Redesigning an antibody against a formylmethanofuran dehydrogenase subunit

The starting design was an antibody Fv that sat across a patch of strands and loops on its target, with the heavy chain making most of the contact. That target was subunit C of molybdenum-containing formylmethanofuran dehydrogenase 1 from Candidatus Thorarchaeota, possibly just one domain of it. All structures and binding outcomes here were computed, and none was measured in an assay.

Target sequence: MSRVGVEALLTSGRTLKQGRAMELGKLGPEYLKEVGICEMDKVTLEALGIDEGDTVRVETIHGSVVVMSKIDRRADPGVVFIPCGPYANAVTGSDTEATGMPNFKGVSAQLFAAKGENVPDVKELLKQMVEGT

Starting design: VH: QVQLQQPGAELVKPGASVKLSCKASGYTFTDFSMHWVKQRPGRGLEWIGRILPFNDYTKYNEKFKSKATLTVDKPSSTAYMQLSSLTSEDSAVYYCARELSPQIYGMAYWGQGTTLTVSS VL: QAVVTQESALTTSPGETVTLTCRSSTGAITDDDDVNWVQEKPDHLFTGLIGGTSNRVPGVPARFSGSLIGDKAALTITGAQTEDEAIYFCALEDSGLWVFGGGTKLTVL

Predicted complex (target, then binder):
Amino acid sequence: MSRVGVEALLTSGRTLKQGRAMELGKLGPEYLKEVGICEMDKVTLEALGIDEGDTVRVETIHGSVVVMSKIDRRADPGVVFIPCGPYANAVTGSDTEATGMPNFKGVSAQLFAAKGENVPDVKELLKQMVEGT
Amino acid sequence: QVQLQQPGAELVKPGASVKLSCKASGYTFTDFSMHWVKQRPGRGLEWIGRILPFNDYTKYNEKFKSKATLTVDKPSSTAYMQLSSLTSEDSAVYYCARELSPQIYGMAYWGQGTTLTVSS
Amino acid sequence: QAVVTQESALTTSPGETVTLTCRSSTGAITDDDDVNWVQEKPDHLFTGLIGGTSNRVPGVPARFSGSLIGDKAALTITGAQTEDEAIYFCALEDSGLWVFGGGTKLTVL
């Protein structure tokens, strides 16, 4: 069965919140909450038929991941952002946790509402990456 | 090594149209918005608009909505601004400038500008 | 529409710290706004310095920093150098639209 998602430019980078969360505990629940998100504008959210806080599946030629949607009031339509970290790595095909200001490379992505799916924990995410998902 | 190459000068007649180019290199063209800015002596800088090559999304300063049209050619990594119905008020230096990043906004990398002269 | 106001001119000396400011006619500049600082040197040479109010463009010397001070945005040059003599523009982003200030001519003597 083929499906057509909402097309988006996927970007990544380090945020201030994830830096603080990493100081509190590497791979802890606060860190994973801060990096397991996909920020997007309201138009993109509406095209997906979801509300802020609902899960979204992000698919690229590099893989697929489920993350929590979050509104970015300043994002352009069709531009989405996943903070650098294990979730972004699953879909960008490169390690994006750079020191300093990260270089912003985009990847073409398809977005899908992920009703009934949860943001994977570390173990589940690593298992998915090994199995090519 | 972001580089934005613009022609140095264009000479056009009143009433005509012109299409100014900005050839980008050193980065993935589709991933960053391209801004256009007008400079006249003594009049400072005026922001014209921006375009995201990924999906052709554009935003214009209201002052320029009927004057300027922004487009891109992805295969050549070139942004274009067409100016229509030229008058002497359109004589200026025009710059393209690339966004800092898709998330952190600001005109970070600038072309050297094209001097447009509208003269009969 | 917003009017963005900058000092018309400032003078400093090599090694001194100088702060340029950027003010909006519509109210305080806050962390919900985006401020861009650009430098113009002779022959129309424009260089972006700061985006997102405080984020240094890659390759820009560390002596340049952007911040908010009170109701204004600020560009601080810590240890000014003679090559910093230039015109400095701020631009303020509001709802996807950018407005430039009039520019500050910085003289380094």
């Amino acid at each position: 069965m083929s499906r057509v998602g909402v097309e988006a430019l996927l970007t990544s980078g380090r945020t201030l919140k994830q830096g603080r969360a990493m100081e509190l505990g590497k791979l802890g629940p606060e860190y994973l909450k801060e990096v397991g998100i996909c920020e997007m504008d309201k138009v993109t959210l509406e095209a997906l038929g979801i509300d802020e806080g609902d899960t979204v599946r992000v698919e690229t030629i590099h893989g697929s991941v489920v993350v929590m949607s979050k509104i970015d009031r300043r994002a352009d339509p069709g531009v989405v952002f996943i903070p650098c970290g294990p979730y972004a790595n699953a879909v960008t095909g490169s390690d994006t946790e750079a020191t300093g200001m990260p270089n912003f490379k985009g990847v073409s992505a398809q977005l899908f509402a992920a009703k009934g799916e949860n943001v994977p924990d570390v173990k589940e995410l690593l298992k998915q990456m090994v199995e090519g998902t | 090594q972001v580089q934005l190459q613009q022609p140095g000068a264009e000479l056009v007649k009143p009433g005509a149209s012109v299409k100014l180019s900005c050839k980008a290199s050193g980065y993935t063209f589709t991933d960053f918005s391209m801004h256009w800015v007008k400079q006249r002596p003594g009049r400072g800088l005026e922001w014209i608009g921006r375009i995201l090559p990924f999906n052709d999304y554009t935003k214009y300063n209201e002052k320029f909505k009927s004057k300027a049209t922004l487009t891109v050619d992805k295969p050549s990594s070139t942004a274009y601004m067409q100016l229509s119905s030229l008058t002497s008020e359109d004589s200026a230096v025009y710059y393209c400038a690339r966004e800092l990043s898709p998330q952190i906004y600001g005109m970070a990398y600038w072309g050297q500008g094209t001097t447009l002269t509208v003269s009969s | 529409q917003a009017v963005v106001t900058q000092e018309s001119a400032l003078t400093t000396s090599p090694g001194e710290t100088v702060t340029l400011t950027c003010r909006s006619s519509t109210g305080a500049i806050t962390d919900d706004d985006d401020v861009n600082w650009v430098q113009e040197k002779p022959d129309h040479l424009f260089t972006g310095l700061i985006g997102g109010t405080s984020n240094r463009v890659p390759g820009v010397p560390a002596r340049f920093s952007g911040s908010l001070i009170g109701d204004k945005a600020a560009l601080t040059i810590t240890g000014a150098q003679t090559e910093d003599e230039a015109i400095y523009f701020c631009a303020l982003e509001d709802s996807g639209l950018w407005v430039f200030g009039g520019g500050t001519k910085l003289t380094v003597l």

I mark the antibody's heavy and light chains with H: and L:, and leave target residues unprefixed. Numbering runs sequentially along each chain rather than following an antibody scheme.

On one side, H:F54 lay over the strand residues E7, A8, L9 and S108, and H:D31 touched L9 and G106. CDR-H3 reached T11, F81 and F104. On the other side was a charged target loop, where L:D32 paired with R73, L:D34 with R74 and H:R50 with D76, while H:Y57 rested against D76 and P77. Each step below modified the best design so far, which I call the parent sequence.

The first step was H:T30->S, which I'd call neutral for predicted binding. This CDR-H1 threonine only grazed L9, and serine, a methyl group smaller, made no lasting contact. That glancing touch apparently contributed little, and the parent sequence stayed as it was.

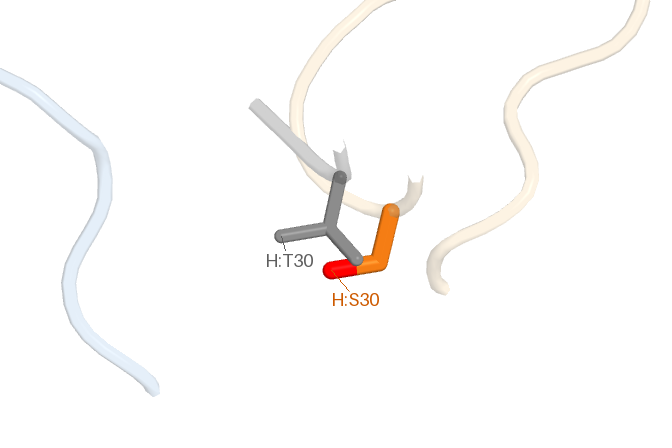
H:T30->S, with no target residue near enough to draw; close-ups show the old side chain in gray, the new one in orange and target residues in blue. The close-ups each come from a single predicted structure, whose polar contacts are dashed; only those that persist from model to model count as bonds in the text.

The L:N55->I variant was predicted to bind about as well as the parent sequence. Neither the polar asparagine nor the greasy isoleucine engaged the target steadily from this spot in CDR-L2, so the added hydrophobic surface probably had nothing to bury against. The change was not kept.

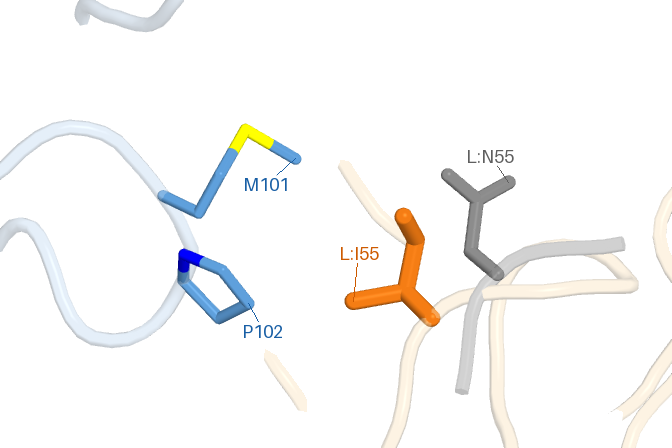
L:N55->I, shown with target residues M101 and P102.

Computed binding strength for H:Y105->I seemed level with the parent sequence. The CDR-H3 tyrosine had leaned on R74 and hydrogen-bonded to its backbone, whereas isoleucine held no stable contact. Those interactions looked useful but seem to have been dispensable. With nothing gained, the tyrosine stayed.

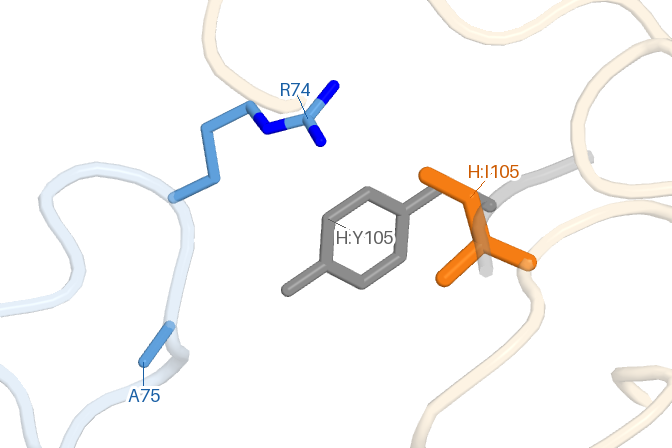
H:Y105->I, shown with target residues R74 and A75.

With H:P102->D, the binder was predicted to grip the target far worse, and the change was dropped. The proline had nestled against T11 and F104. With aspartate, the complex could not be placed reliably, so there were no new contacts to read. Proline restricts the backbone and offers a nonpolar ring, so the swap may have both loosened CDR-H3 and put a charge where it was costly to bury.

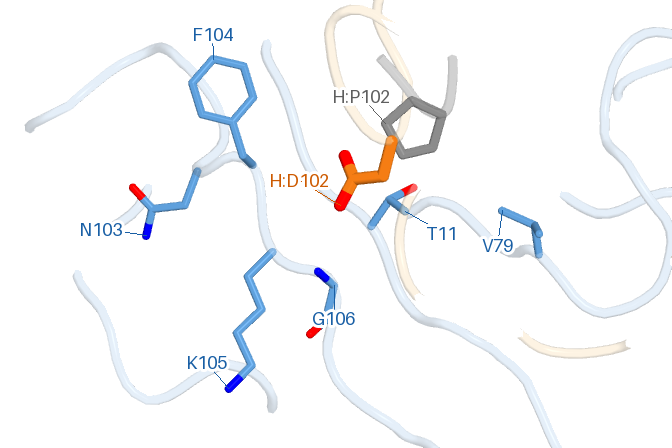
H:P102->D, shown with target residues including T11, F104, K105 and G106.

The L:G96->K variant came out as affinity-enhancing in the predictions. Glycine had offered the target nothing from CDR-L3, but lysine stretched along R74 and hydrogen-bonded to the backbone of A75, and the antibody settled into a different position. Lysine's long stem and terminal amine plausibly suited a loop with exposed backbone. This became the parent sequence.

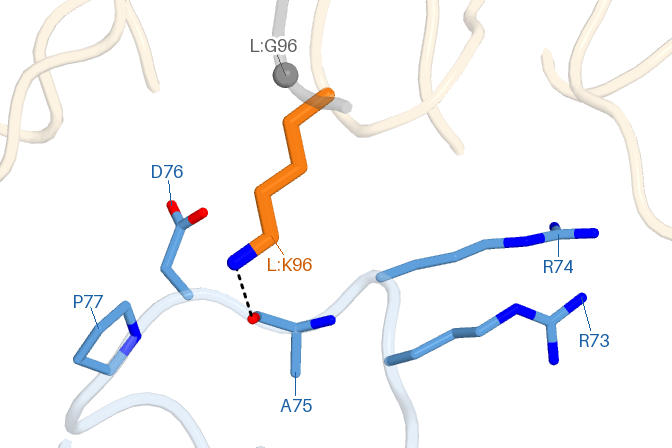
L:G96->K, shown with the target loop from R73 to P77.

Next came H:F32->N, which I'd call a draw for modelled binding. The CDR-H1 phenylalanine had touched F104, and asparagine gave that up, while neighboring H:D31 lost touch with L9. The meeting of the aromatic rings was apparently not essential. The parent sequence was unchanged.

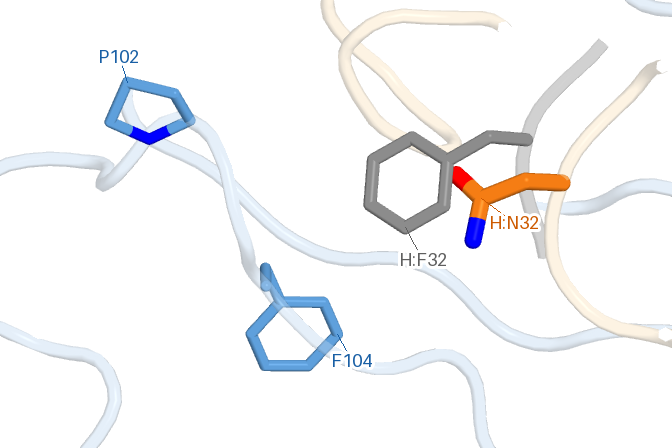
H:F32->N, shown with target residues P102 and F104.

The H:Y105->L variant was expected to bind about as avidly as the parent sequence. By now the tyrosine simply lay against R74, and leucine did the same, while H:F54 picked up contact with E7. As with isoleucine, the result suggested that no aromatic ring was needed here. Leucine was not carried forward.

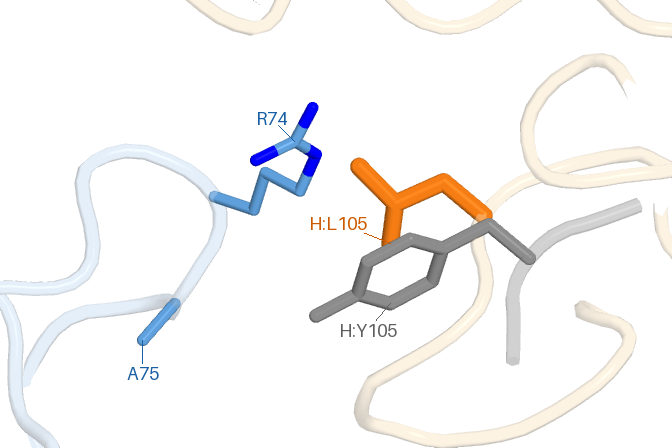
H:Y105->L, shown with target residues R74 and A75.

Predicted binding strength for L:P58->K also looked level with the parent sequence. This CDR-L2 proline had been resting on the target's P102, and lysine let go of it. Elsewhere, H:F54 met E7 and H:S101 met F104, which may have offset the loss, or the proline contact may have mattered little. The proline remained.

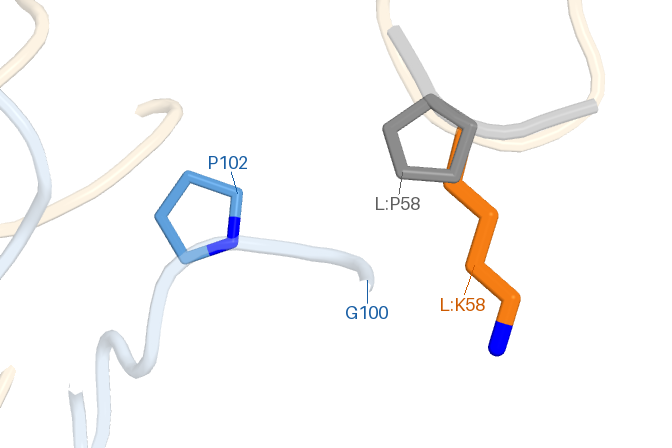
L:P58->K, shown with target residues G100 and P102.

With H:R98->N, H:Y105->F and L:P58->Y together, the modelled grip on the target got worse. The CDR-H3 arginine had hydrogen-bonded to the backbone of the target's P102, and the shorter asparagine made no steady contact. H:F105 still lay against R74, and L:Y58 covered M101 as well as P102. The lost arginine is a reasonable suspect, since the other positions had tolerated substitutions, but this step could not separate the changes. All were discarded.

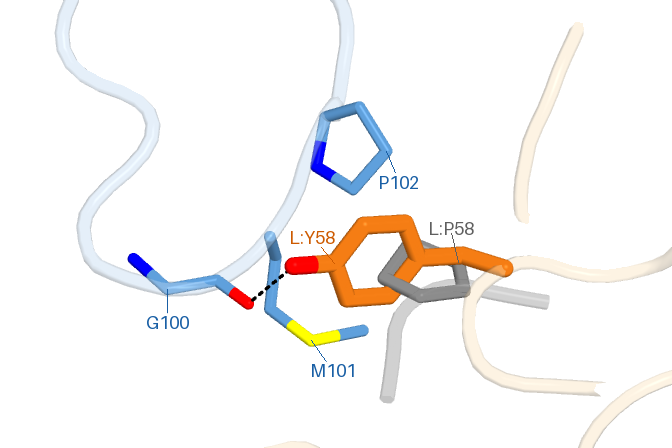
L:P58->Y, shown with target residues G100, M101 and P102.

The predictions marked H:D31->F as affinity-enhancing. Aspartate had touched L9 and hydrogen-bonded to the backbone of G106. Phenylalanine gave up the hydrogen bond and laid its ring against both residues. A leucine beside a glycine offers a fairly nonpolar surface with room to approach, which probably suited a ring better than a carboxylate. The change joined L:K96 in the parent sequence.

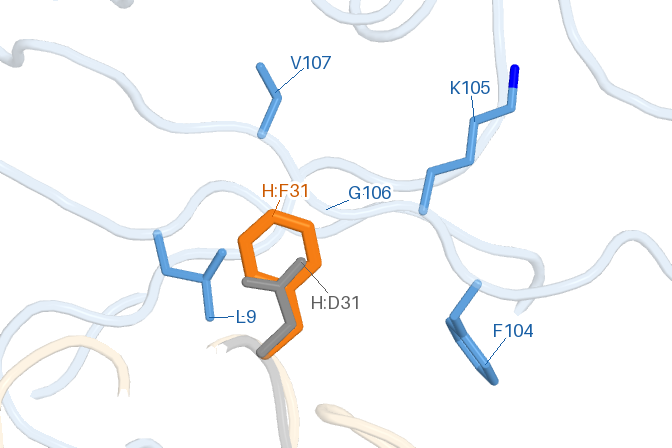
H:D31->F, shown with target residues L9 and F104 through V107.

I'd call H:F54->I a heavy loser for predicted binding. The CDR-H2 phenylalanine had spanned A8 and L9, while isoleucine reached only L9. A new salt bridge between L:K96 and D76 did not make up for it. Both side chains are hydrophobic, so the strand probably needed the breadth and flatness of the ring. Phenylalanine stayed.

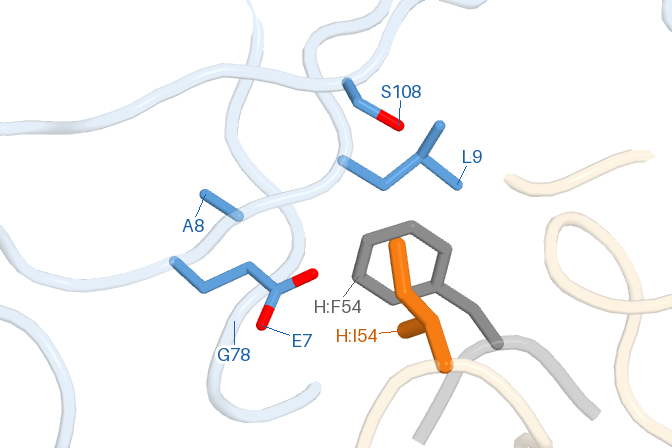
H:F54->I, shown with target residues including E7, A8, L9 and S108.

The variant combining H:F32->N, H:Y105->R and L:V35->A was predicted to bind more avidly than the parent sequence, and it took over that role. Neither H:32 nor L:35, in CDR-L1, had steady target contact before or after. H:R105 kept the hydrogen bond to the R74 backbone that tyrosine made in this parent sequence and added a salt bridge to D76, although it brought its positive charge close to R74.

The antibody also moved on the target. H:P102 met K105, H:Q103 hydrogen-bonded to the F104 backbone, and H:I104 reached the target's P102. The new salt bridge is an appealing explanation, but the arginine was never tried alone, so the credit belongs to the combination.

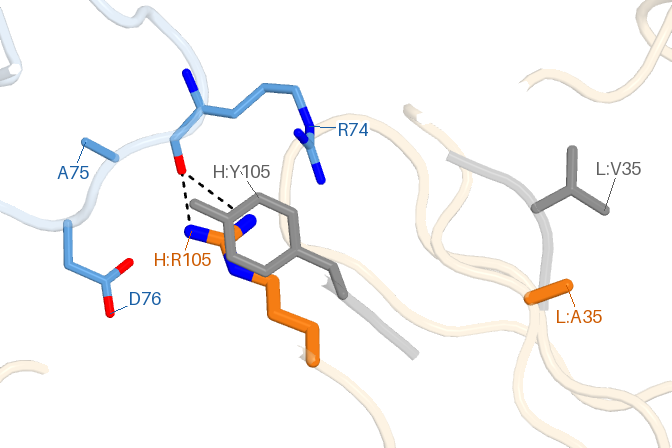
H:Y105->R and L:V35->A, shown with target residues R74, A75 and D76.

Computed binding strength for H:Y57->R seemed lower than for the parent sequence. The CDR-H2 tyrosine had covered D76 and P77, but arginine kept only P77 and formed no salt bridge with D76. H:F54 gained S108, while L:E93 lost its salt bridge to R74. With H:R50, H:R105 and L:K96 already around this loop, another positive charge may have been a poor trade for the ring. The change was rejected.

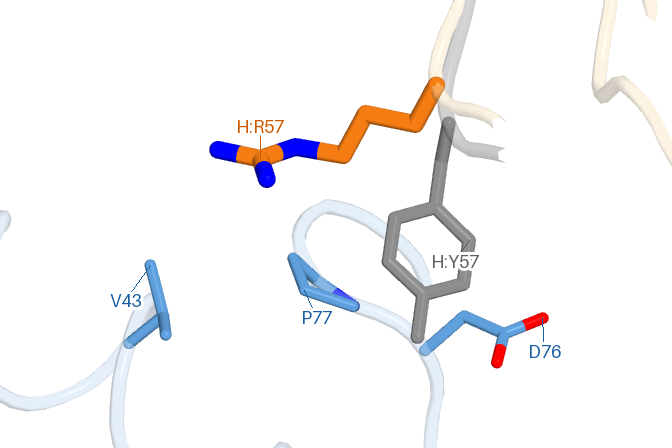
H:Y57->R, shown with target residues V43, D76 and P77.

With H:Q103->R, the binder was expected to grip the target about the same. The CDR-H3 glutamine had sat against T11 and F81 and hydrogen-bonded to the backbones of S12, P102 and F104. Arginine kept only the F81 contact, and the contacts do not explain why that cost so little. The glutamine was retained.

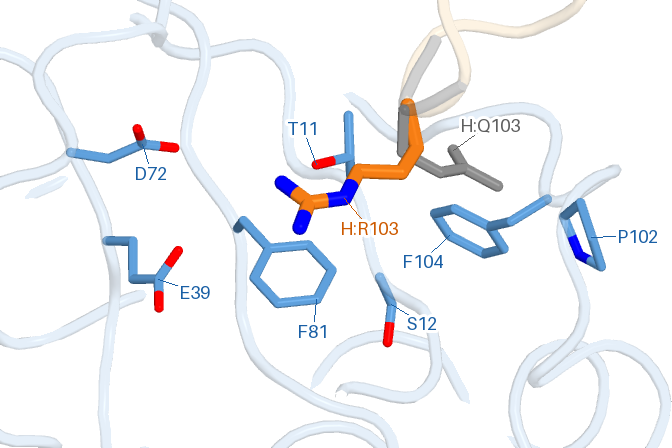
H:Q103->R, shown with target residues including T11, S12, F81, P102 and F104.

The best design overall therefore carried H:D31->F, H:F32->N, H:Y105->R, L:V35->A and L:G96->K. It was predicted to bind far better than the start, with a confidently modelled interface.

Final design: VH: QVQLQQPGAELVKPGASVKLSCKASGYTFTFNSMHWVKQRPGRGLEWIGRILPFNDYTKYNEKFKSKATLTVDKPSSTAYMQLSSLTSEDSAVYYCARELSPQIRGMAYWGQGTTLTVSS VL: QAVVTQESALTTSPGETVTLTCRSSTGAITDDDDANWVQEKPDHLFTGLIGGTSNRVPGVPARFSGSLIGDKAALTITGAQTEDEAIYFCALEDSKLWVFGGGTKLTVL

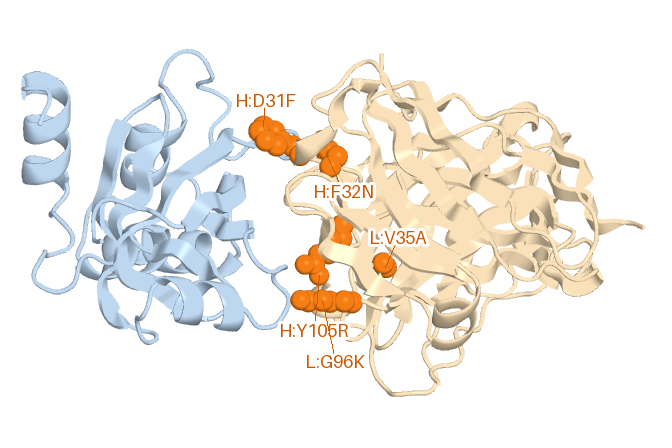
The whole final complex, with the target in pale blue, the binder in pale orange and side chains that differ from the start as orange spheres.

For this target, the predictions favor aromatic rings over the surface around L9, with H:F31 covering L9, G106 and V107, and H:F54 covering E7, A8 and L9. They also favor matching both charges on the loop from R74 to P77. In the final model, L:D32, L:D34 and L:E93 paired with R74, while H:R50, H:R105 and L:K96 paired with D76. The long side chains at H:105 and L:96 also reached the loop's backbone, and the H:Y57 ring covered D76 and P77. In CDR-H3, proline was preferred to aspartate at H:102.

The changes to avoid, by these predictions, are aspartate at H:102, isoleucine in place of the H:54 ring and arginine at H:57, with a less certain warning against shortening H:R98. Single substitutions at H:30, H:32, H:103, L:55 and L:58 made little predicted difference, as did isoleucine or leucine at H:105, so those positions appear to leave some room for choice.